Tuning a minibinder against a bacterial thiamine pyrophosphate-binding protein

An arginine stood out at this site on the target, a bacterial thiamine pyrophosphate-binding protein. Projecting from a helix, it met both acidic and aromatic side chains of the starting design, a 64-residue helical minibinder.

Target sequence: MTTTVGQYLLDRLKDYGVRHVFGVPGDYNLEFLDLIEDDPGLEWVGNCNELNGAYASDGYGRINSMAALVTTFGVGELSAINGVAGSYAESVPVVKIVGMPSRNASINRRYMHHTLGDGEFMKFYDMYRAITVARTVLNKQNAKSEIDRVLAECALHKKPVYIGIPADVAHLSIDVSTPMIYKPKSDKKS

Starting binder sequence: MKTYTFEEAYEVLKPSLDPEDLAYLRKNVPAAPSKERAREIVKYYGVYATPAQRDAVDSLLRLA

Predicted complex (target, then binder):
């Protein structure tokens, strides 16, 4: 069975009970947002800013099994951090999904005047270590196993997780014919 | 904790990196103009690594 990286993530979110996705569109998440808008099982709920999106996701995750928050790389990750930190402190299962610069553009575009090079997206990724129980950045090769792992950690611990999706990765095709590998240690909800 | 050589670490990372990314890492970490740049390259590609591959990333960071 073949799907895209982005659609696999959305399908697994729906398996965990997500029906509404909160957030703010940005330059690096537009292809992923197209998948949300095209998915008849999901509703995109746009927010005024990333912090409002984080608060909305927190509220959703308190009454639902899981919440999804979509932002973009950069200042928006700083804006959302207080909301996600609150969800961490109060054990609310929020999946923070971050549109990141294209993988090839980030590596191959090293301009002296560019202030948002490779190191900048690592800074935000590293900051979320303290307020999430699992983090990943997706590519074609790791998408199935890392999506399965990170969402399972979110559901198990009922705490935020971080999934980065480079702009050029969301539509990449992956084969998901093999059964999902799940961590069976703490299967209290099944 | 396991310590890998450069070639062993690249091989451990192979399942989680696209072949062009693996080739870029293999070529440009040893050829980097500084240890700081080599570590940036390793950190960037290390974000794709699974937890099982973390010792390989750490080995590259120590060797860079």
């Amino acid at each position: 069975m073949t799907t895209t990286v982005g659609q696999y993530l959305l399908d697994r979110l729906k398996d965990y009970g997500v029906r509404h996705v909160f957030g703010v569109p940005g330059d690096y998440n537009l292809e992923f947002l197209d998948l949300i808008e095209d998915d008849p099982g999901l509703e995109w709920v746009g927010n005024c800013n990333e912090l409002n999106g984080a608060y909305a996701s927190d509220g959703y995750g308190r009454i639902n099994s899981m919440a999804a928050l979509v932002t973009t790389f950069g200042v928006g990750e700083l804006s959302a951090i207080n909301g996600v930190a609150g969800s961490y402190a109060e054990s609310v299962p929020v999946v923070k999904i971050v549109g990141m610069p294209s993988r090839n553009a980030s590596i191959n575009r090293r301009y002296m005047h560019h202030t948002l090079g490779d190191g900048e997206f690592m800074k935000f990724y590293d900051m979320y270590r303290a307020i999430t129980v699992a983090r990943t950045v997706l590519n074609k090769q790791n998408a199935k196993s890392e999506i399965d792992r990170v969402l399972a950690e979110c559901a198990l611990h009922k705490k935020p997780v971080y999934i980065g999706i480079p702009a050029d990765v969301a539509h990449l095709s992956i084969d998901v014919s093999t059964p999902m590998i799940y961590k069976p240690k703490s299967d209290k909800k099944s | 904790m396991k310590t890998y050589t450069f070639e062993e670490a690249y091989e451990v990372l192979k399942p989680s990196l696209d072949p062009e990314d693996l080739a870029y890492l293999r070529k440009n970490v040893p050829a980097a103009p500084s240890k700081e740049r080599a570590r940036e390259i390793v950190k960037y590609y290390g974000v794709y690594a699974t937890p099982a591959q973390r010792d390989a990333v750490d080995s590259l960071l120590r060797l860079a």

All structures and changes in binding described here came from computation, not measurement. Residues numbered above 100 belong to the target, and the rest to the binder.

That arginine, R103, began in salt bridges with the binder's D18 and D21. On the binder's third helix, Y48 lay against R103 and the stretch from V137 to N139, while V47 rested on a hydrophobic patch of M122, Y125 and V137. Each trial mutated the best design so far, called the reference, and was compared with it.

Trial 1. A52→S, in the loop after the third helix, outperformed the starting design in silico and became the reference. Neither alanine nor serine kept steady contact with the target. Elsewhere, D18 traded its hydrogen bond with Q141 for contacts with N139 and K140. A hydroxyl may suit an exposed loop, but the contacts offered no direct explanation.

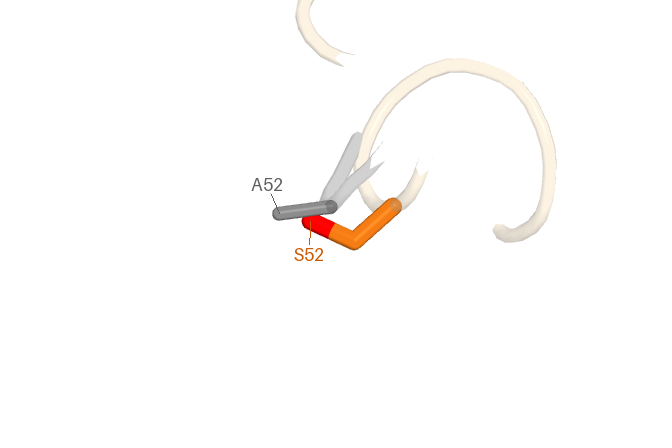
A52→S, with the old binder laid onto the new pose and no target residue near enough to draw; close-ups show old side chains in gray, new ones in orange and target residues in blue. The close-ups each come from a single predicted structure, whose polar contacts are dashed; a bond that most other predictions lack is treated as absent in the text.

Trial 2. K43→R in the third helix and P51→D in the following loop together outperformed the reference in silico, and both were carried forward. R43 kept the lysine's contact with M122 and added a salt bridge to D126. Where proline had simply leaned on R149, D51 paired with its charge and hydrogen-bonded to the backbone of R135. Better charge matching plausibly helped, although the binder also shifted and neither mutation could be credited alone.

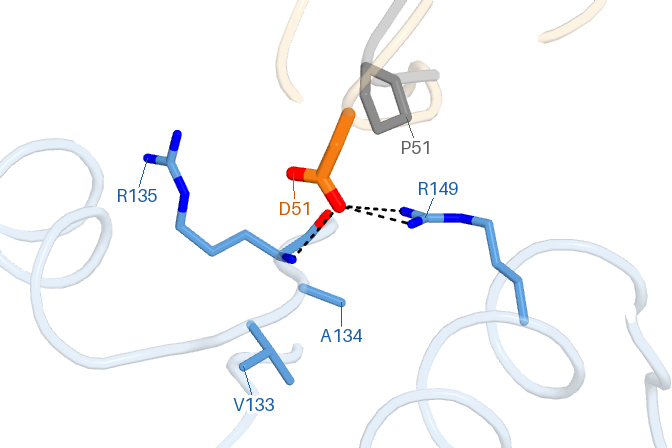
P51→D beside the target's V133, A134, R135 and R149.

Trial 3. With V47→L, the design underperformed in silico by a wide margin. Leucine retained valine's hydrophobic partners and its backbone hydrogen bond with V137, and also reached F121, while P15 lost its bond to Q141. The patch probably accommodated the longer side chain poorly, despite the added contact. Valine stayed.

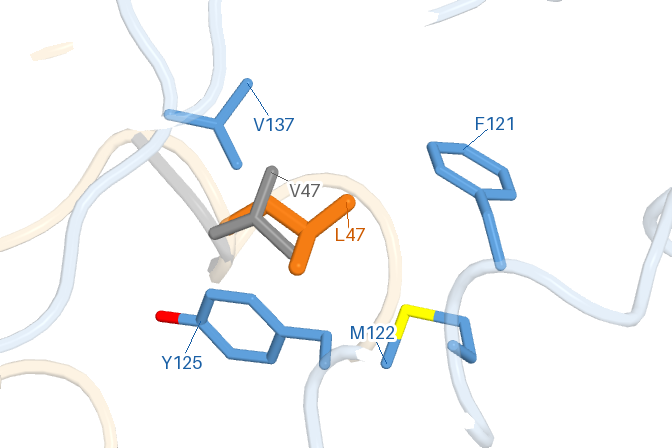
V47→L among the target's F121, M122, Y125 and V137.

Trial 4. The loop mutation T50→S outperformed the reference in silico and was adopted. Serine, which keeps threonine's hydroxyl but lacks its methyl group, lay against R149 just as threonine had. The only other change was a lost hydrogen bond between R37 and H114, so the contacts left the gain unexplained.

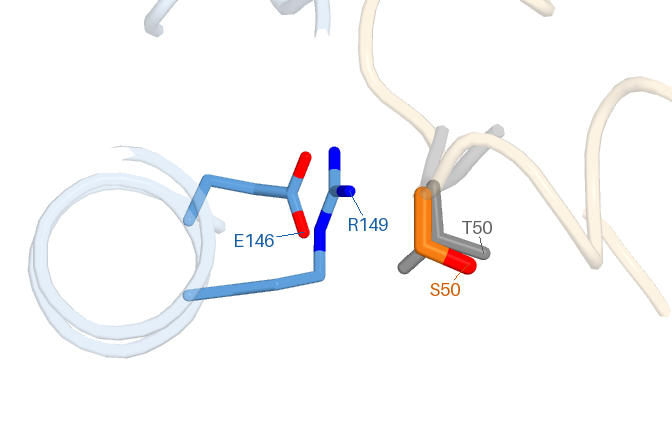
T50→S near the target's E146 and R149.

Trial 5. P15→L, in the first helix, underperformed badly in silico and was dropped. The proline's backbone had hydrogen-bonded to Q141, which leucine only grazed. The binder moved, breaking the R43 salt bridge to D126 and the contacts of D51 with A134 and R135. Proline restricts backbone geometry, so it may have helped position even distant parts of the interface.

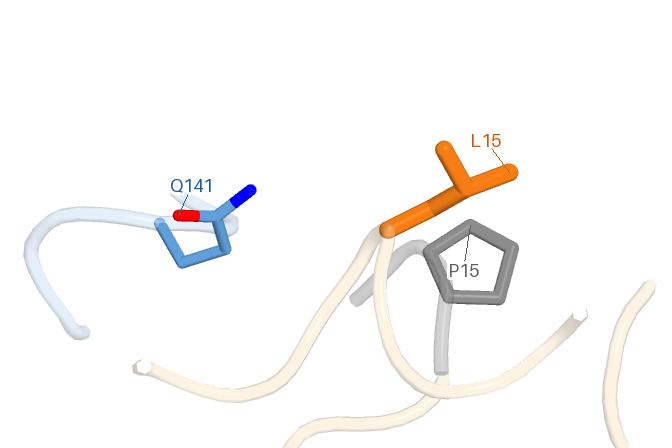
P15→L next to the target's Q141.

Trial 6. Y48→F, which removed the hydroxyl from the ring, underperformed the reference in silico. Phenylalanine preserved the contacts from V137 to N139 and the backbone hydrogen bond to N142, and added contact with R103. However, D51 and R54 both lost their hydrogen bonds to the backbone of R135. The cost may have arisen there rather than at the ring, and the reference was unchanged.

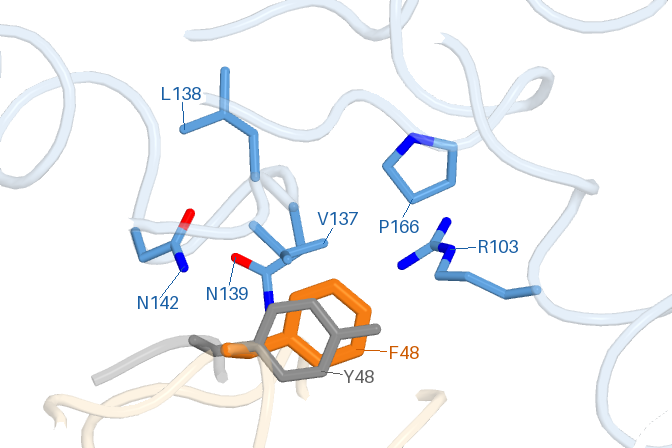
Y48→F with the target's R103, V137, L138, N139, N142 and P166.

Trial 7. Combining V47→L with Y48→F gave a design that underperformed in silico and was set aside. F48 reached R103 and P166, but L47 lacked valine's contact with F121 and its backbone bond with V137. As the binder shifted, R43 left M122 and D126. The ring's new contacts apparently did not offset a poorer fit around the hydrophobic patch.

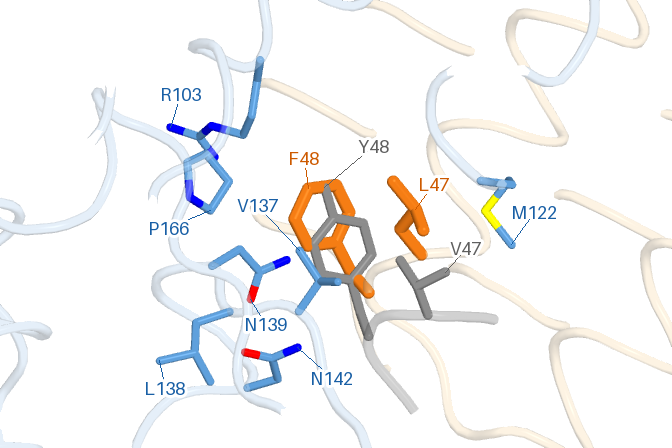
Y48→F and V47→L amid target residues including R103, M122, V137 and P166.

Trial 8. P15→G and Y44→T, made together, greatly underperformed in silico, and neither was kept. The variant could not be placed reliably on the target, so its contacts were unknown. Previously, P15 had bonded to Q141 and Y44, on the third helix, had covered F121 and M122. Glycine loosens a backbone and threonine offers much less surface than tyrosine, so either could have been responsible.

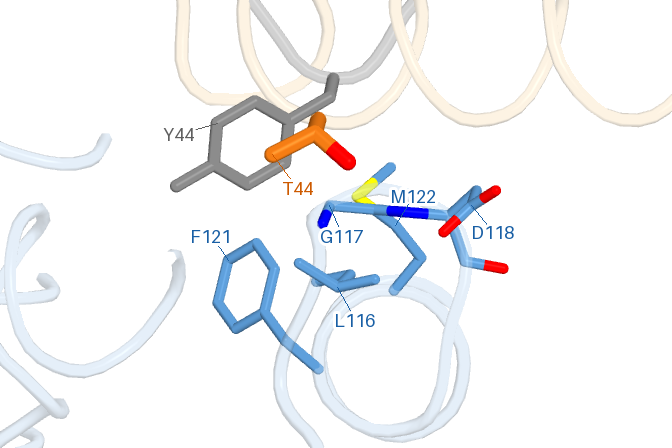
Y44→T, laid onto the earlier design's pose, near the target's L116, G117, D118, F121 and M122.

Trial 9. Y48→F paired with D51→P outperformed the reference in silico, and both mutations were carried forward. F48 added R103 and P166 to the tyrosine's contacts. The restored proline rested against R149, giving up the aspartate's salt bridge and its contacts with A134 and R135. Since trial 6 had tested Y48→F alone, proline was evidently the better partner for F48, perhaps because it stiffened the loop. The value of a residue can depend on its neighbors.

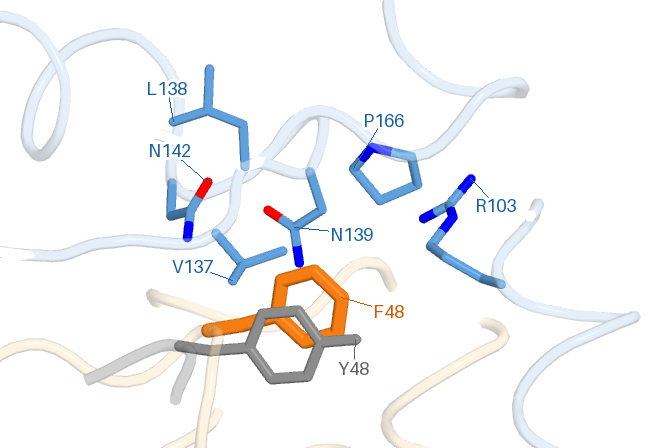
Y48→F surrounded by the target's R103, V137, L138, N139, N142 and P166.

Trial 10. I41→Q and V47→I, both in the third helix, underperformed the new reference heavily in silico and were discarded. Position 41 went from brushing I107 to brushing D118, and isoleucine added F121 to valine's partners. The binder settled differently, separating D18 from K140 and Y24 from I107. Extra bulk at 47 or new polarity at 41 might have caused the move.

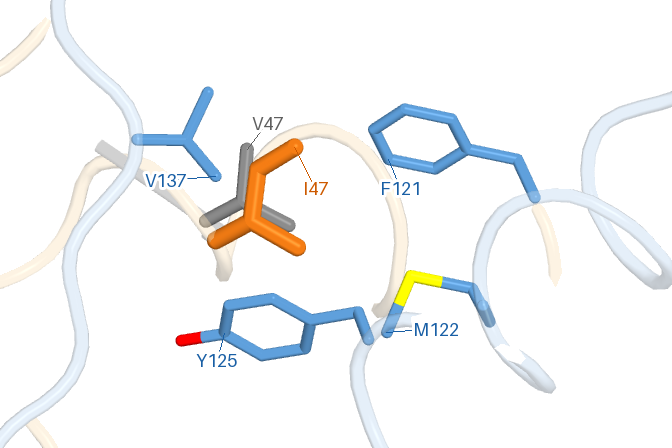
V47→I against the target's F121, M122, Y125 and V137.

Trial 11. A variant carrying E20→G in the second helix and R37→E in the third underperformed sharply in silico and was not retained. R37 had bonded to the backbone of I107 and touched Y111, though it sat near the like-charged R110. Glutamate might have been expected to suit that neighbor, yet it made no lasting contact, and the binder shifted. Position 20 hardly engaged the target in either form, but glycine could have weakened its helix.

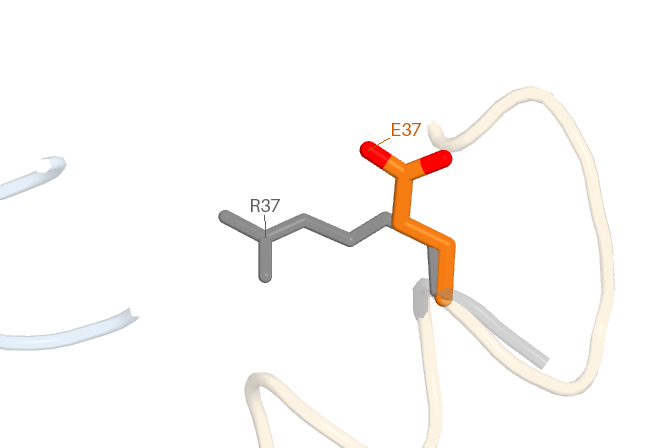
R37→E, with the old binder laid onto the new pose and no target residue close enough to show.

Trial 12. S16→T, in the first helix, underperformed by a large margin in silico, so serine remained. The backbone hydrogen bond to N139 survived, and threonine additionally touched N142. Meanwhile, D18 stopped resting on K140, R37 lost its bond to I107 and E40 left R110. The extra methyl group may have acted as a small wedge.

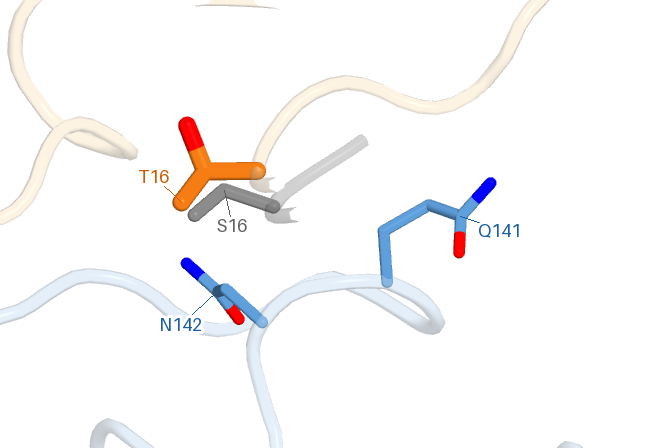
S16→T beside the target's Q141 and N142.

Trial 13. In the second helix, Y24→L strongly underperformed the reference in silico and was rejected. Tyrosine had lain against I107, which leucine scarcely reached. The R37 bond to I107 and the E40 contact with R110 also disappeared. Hydrophobic character alone seemed insufficient here, and the ring's length and flat face probably supported this side of the interface.

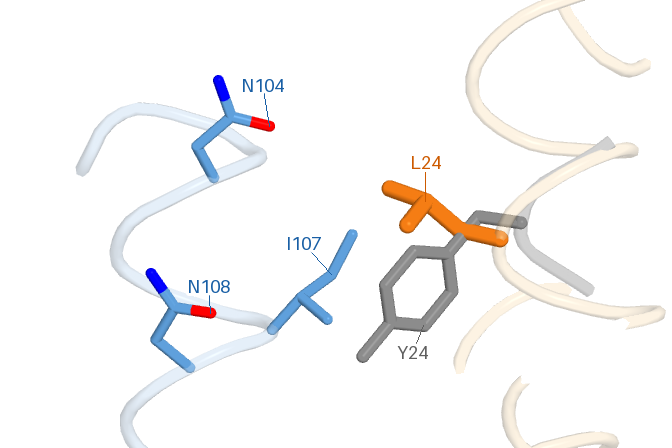
Y24→L near the target's N104, I107 and N108.

Trial 14. On its own, V47→I underperformed severely in silico, leaving valine in place. Isoleucine kept M122 and V137 but exchanged Y125 for F121, with no contact changes elsewhere. This mutation was therefore enough to produce a large loss without the I41→Q of trial 10. As with leucine, one added carbon appeared to be more than the patch comfortably accepted.

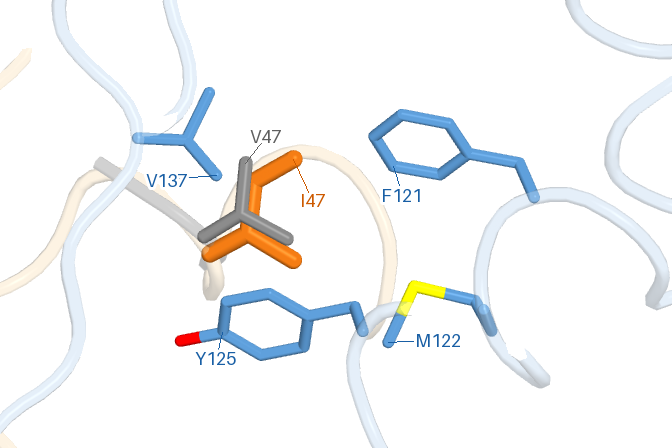
V47→I with the target's F121, M122, Y125 and V137.

Trial 15. K14→R in the first helix and L17→M in the adjoining loop underperformed by far in silico, and both were abandoned. Arginine lost the lysine's faint contact with Q141, while methionine, like leucine, only skimmed N139 and Q141. The binder nevertheless moved, and Y24 and R37 lost their hold on I107. These marginal positions may help shape the binder itself, though their effects were not separated.

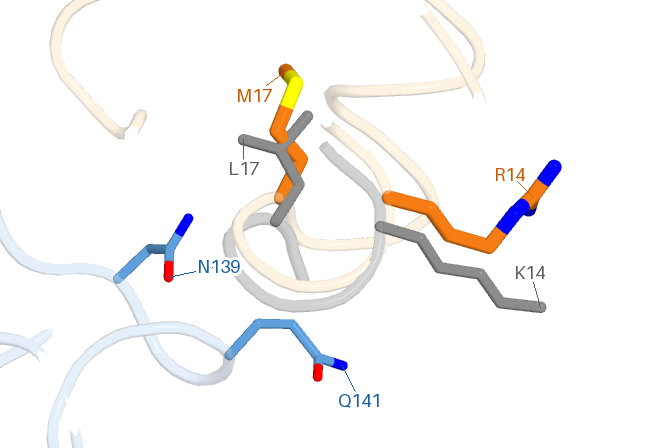
L17→M and K14→R near the target's N139 and Q141.

Trial 16. E36→P, in the third helix, underperformed in silico and was not carried forward. Neither residue engaged the target steadily, and the new contacts elsewhere included D21 against R103 and R43 against M122. Possible costs were the strain proline can place on a helix and the approach of E40 to the similarly negative D118.

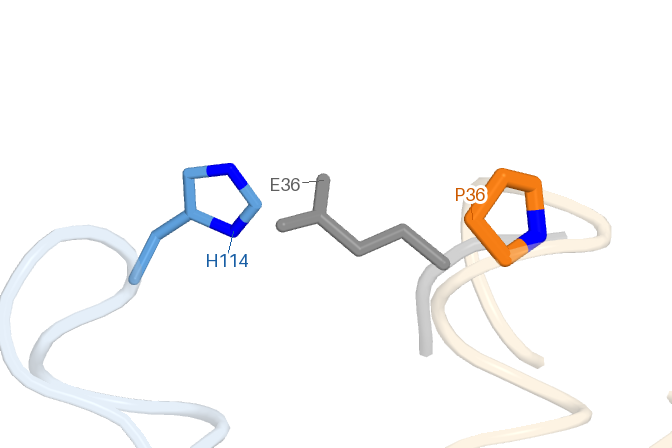
E36→P near the target's H114.

Trial 17. When V47→S was joined by S50→F, the design underperformed in silico and the reference stood. S47 made a backbone hydrogen bond with V137 and touched F121, but gave up M122. F50 spread across N142 and E146, whereas serine had only brushed E146. Placing a hydroxyl on a hydrophobic patch may have outweighed those gains, although the bulky ring could also have contributed.

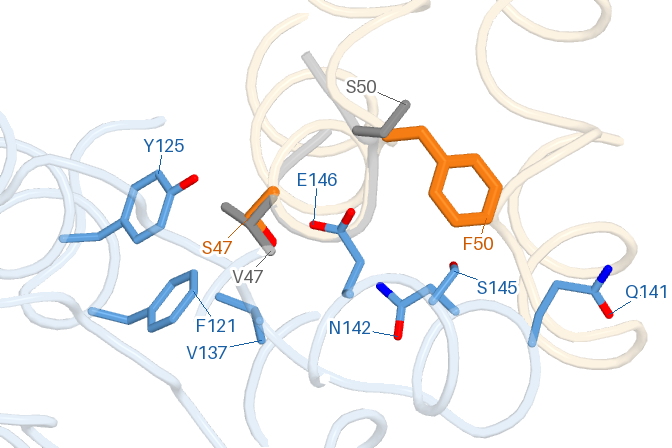
V47→S and S50→F among target residues including F121, Y125, V137, N142 and E146.

Trial 18. F48→S underperformed drastically in silico, and phenylalanine was kept. F48 had contacted R103, V137, L138, N139 and P166, whereas the serine variant yielded no trustworthy placement on the target. A small polar side chain cannot cover that surface, which suggested that the ring served as an anchor.

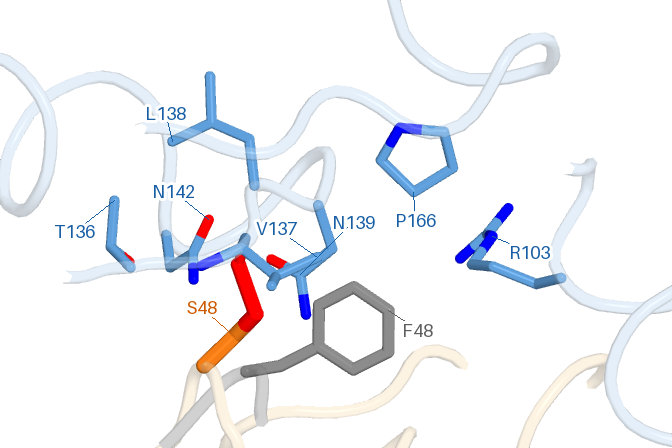
F48→S with the target's R103, T136, V137, L138, N139, N142 and P166.

The best design overall came from trial 9, and it far outperformed the start in silico, with a confidently predicted interface. It carried K43→R, Y48→F, T50→S and A52→S, with position 51 back at its original proline.

Final binder sequence: MKTYTFEEAYEVLKPSLDPEDLAYLRKNVPAAPSKERAREIVRYYGVFASPSQRDAVDSLLRLA

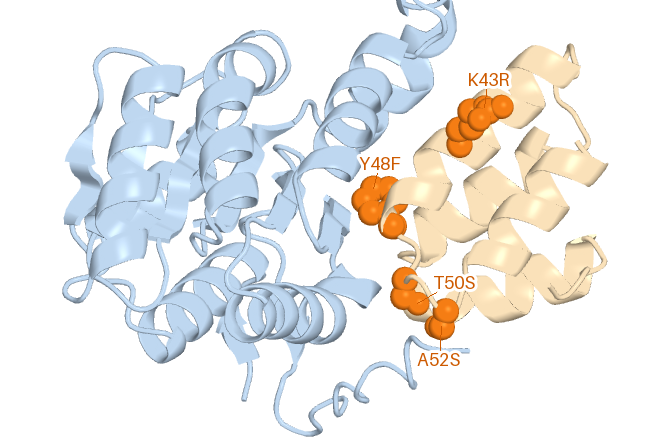
The final complex, with the target in pale blue, the binder in pale orange and side chains that differ from the start as orange spheres.

Against this target, the predictions favored an interface centered on binder positions 47 and 48. Position 48 called for an aromatic ring lying between R103 and the V137 to N139 stretch, and phenylalanine did better there with proline than with aspartate at 51, beside R149. Position 47 favored a compact hydrophobic valine on M122, Y125 and V137. Every design with leucine, isoleucine or serine there underperformed.

Around that center, the favored design kept acidic D18 and D21 paired with R103, a small serine at 16 with its backbone bonded to N139, proline at 15 and an aromatic Y24 against I107. Serine was preferred at loop positions 50 and 52. R37 and Y44 also met the target around I107, although neither was mutated alone. The predictions argued against adding bulk at 16 or 47, replacing the interface rings with smaller side chains, and putting proline at 36. They also counseled against trusting a new local contact without checking what the rest of the binder had lost.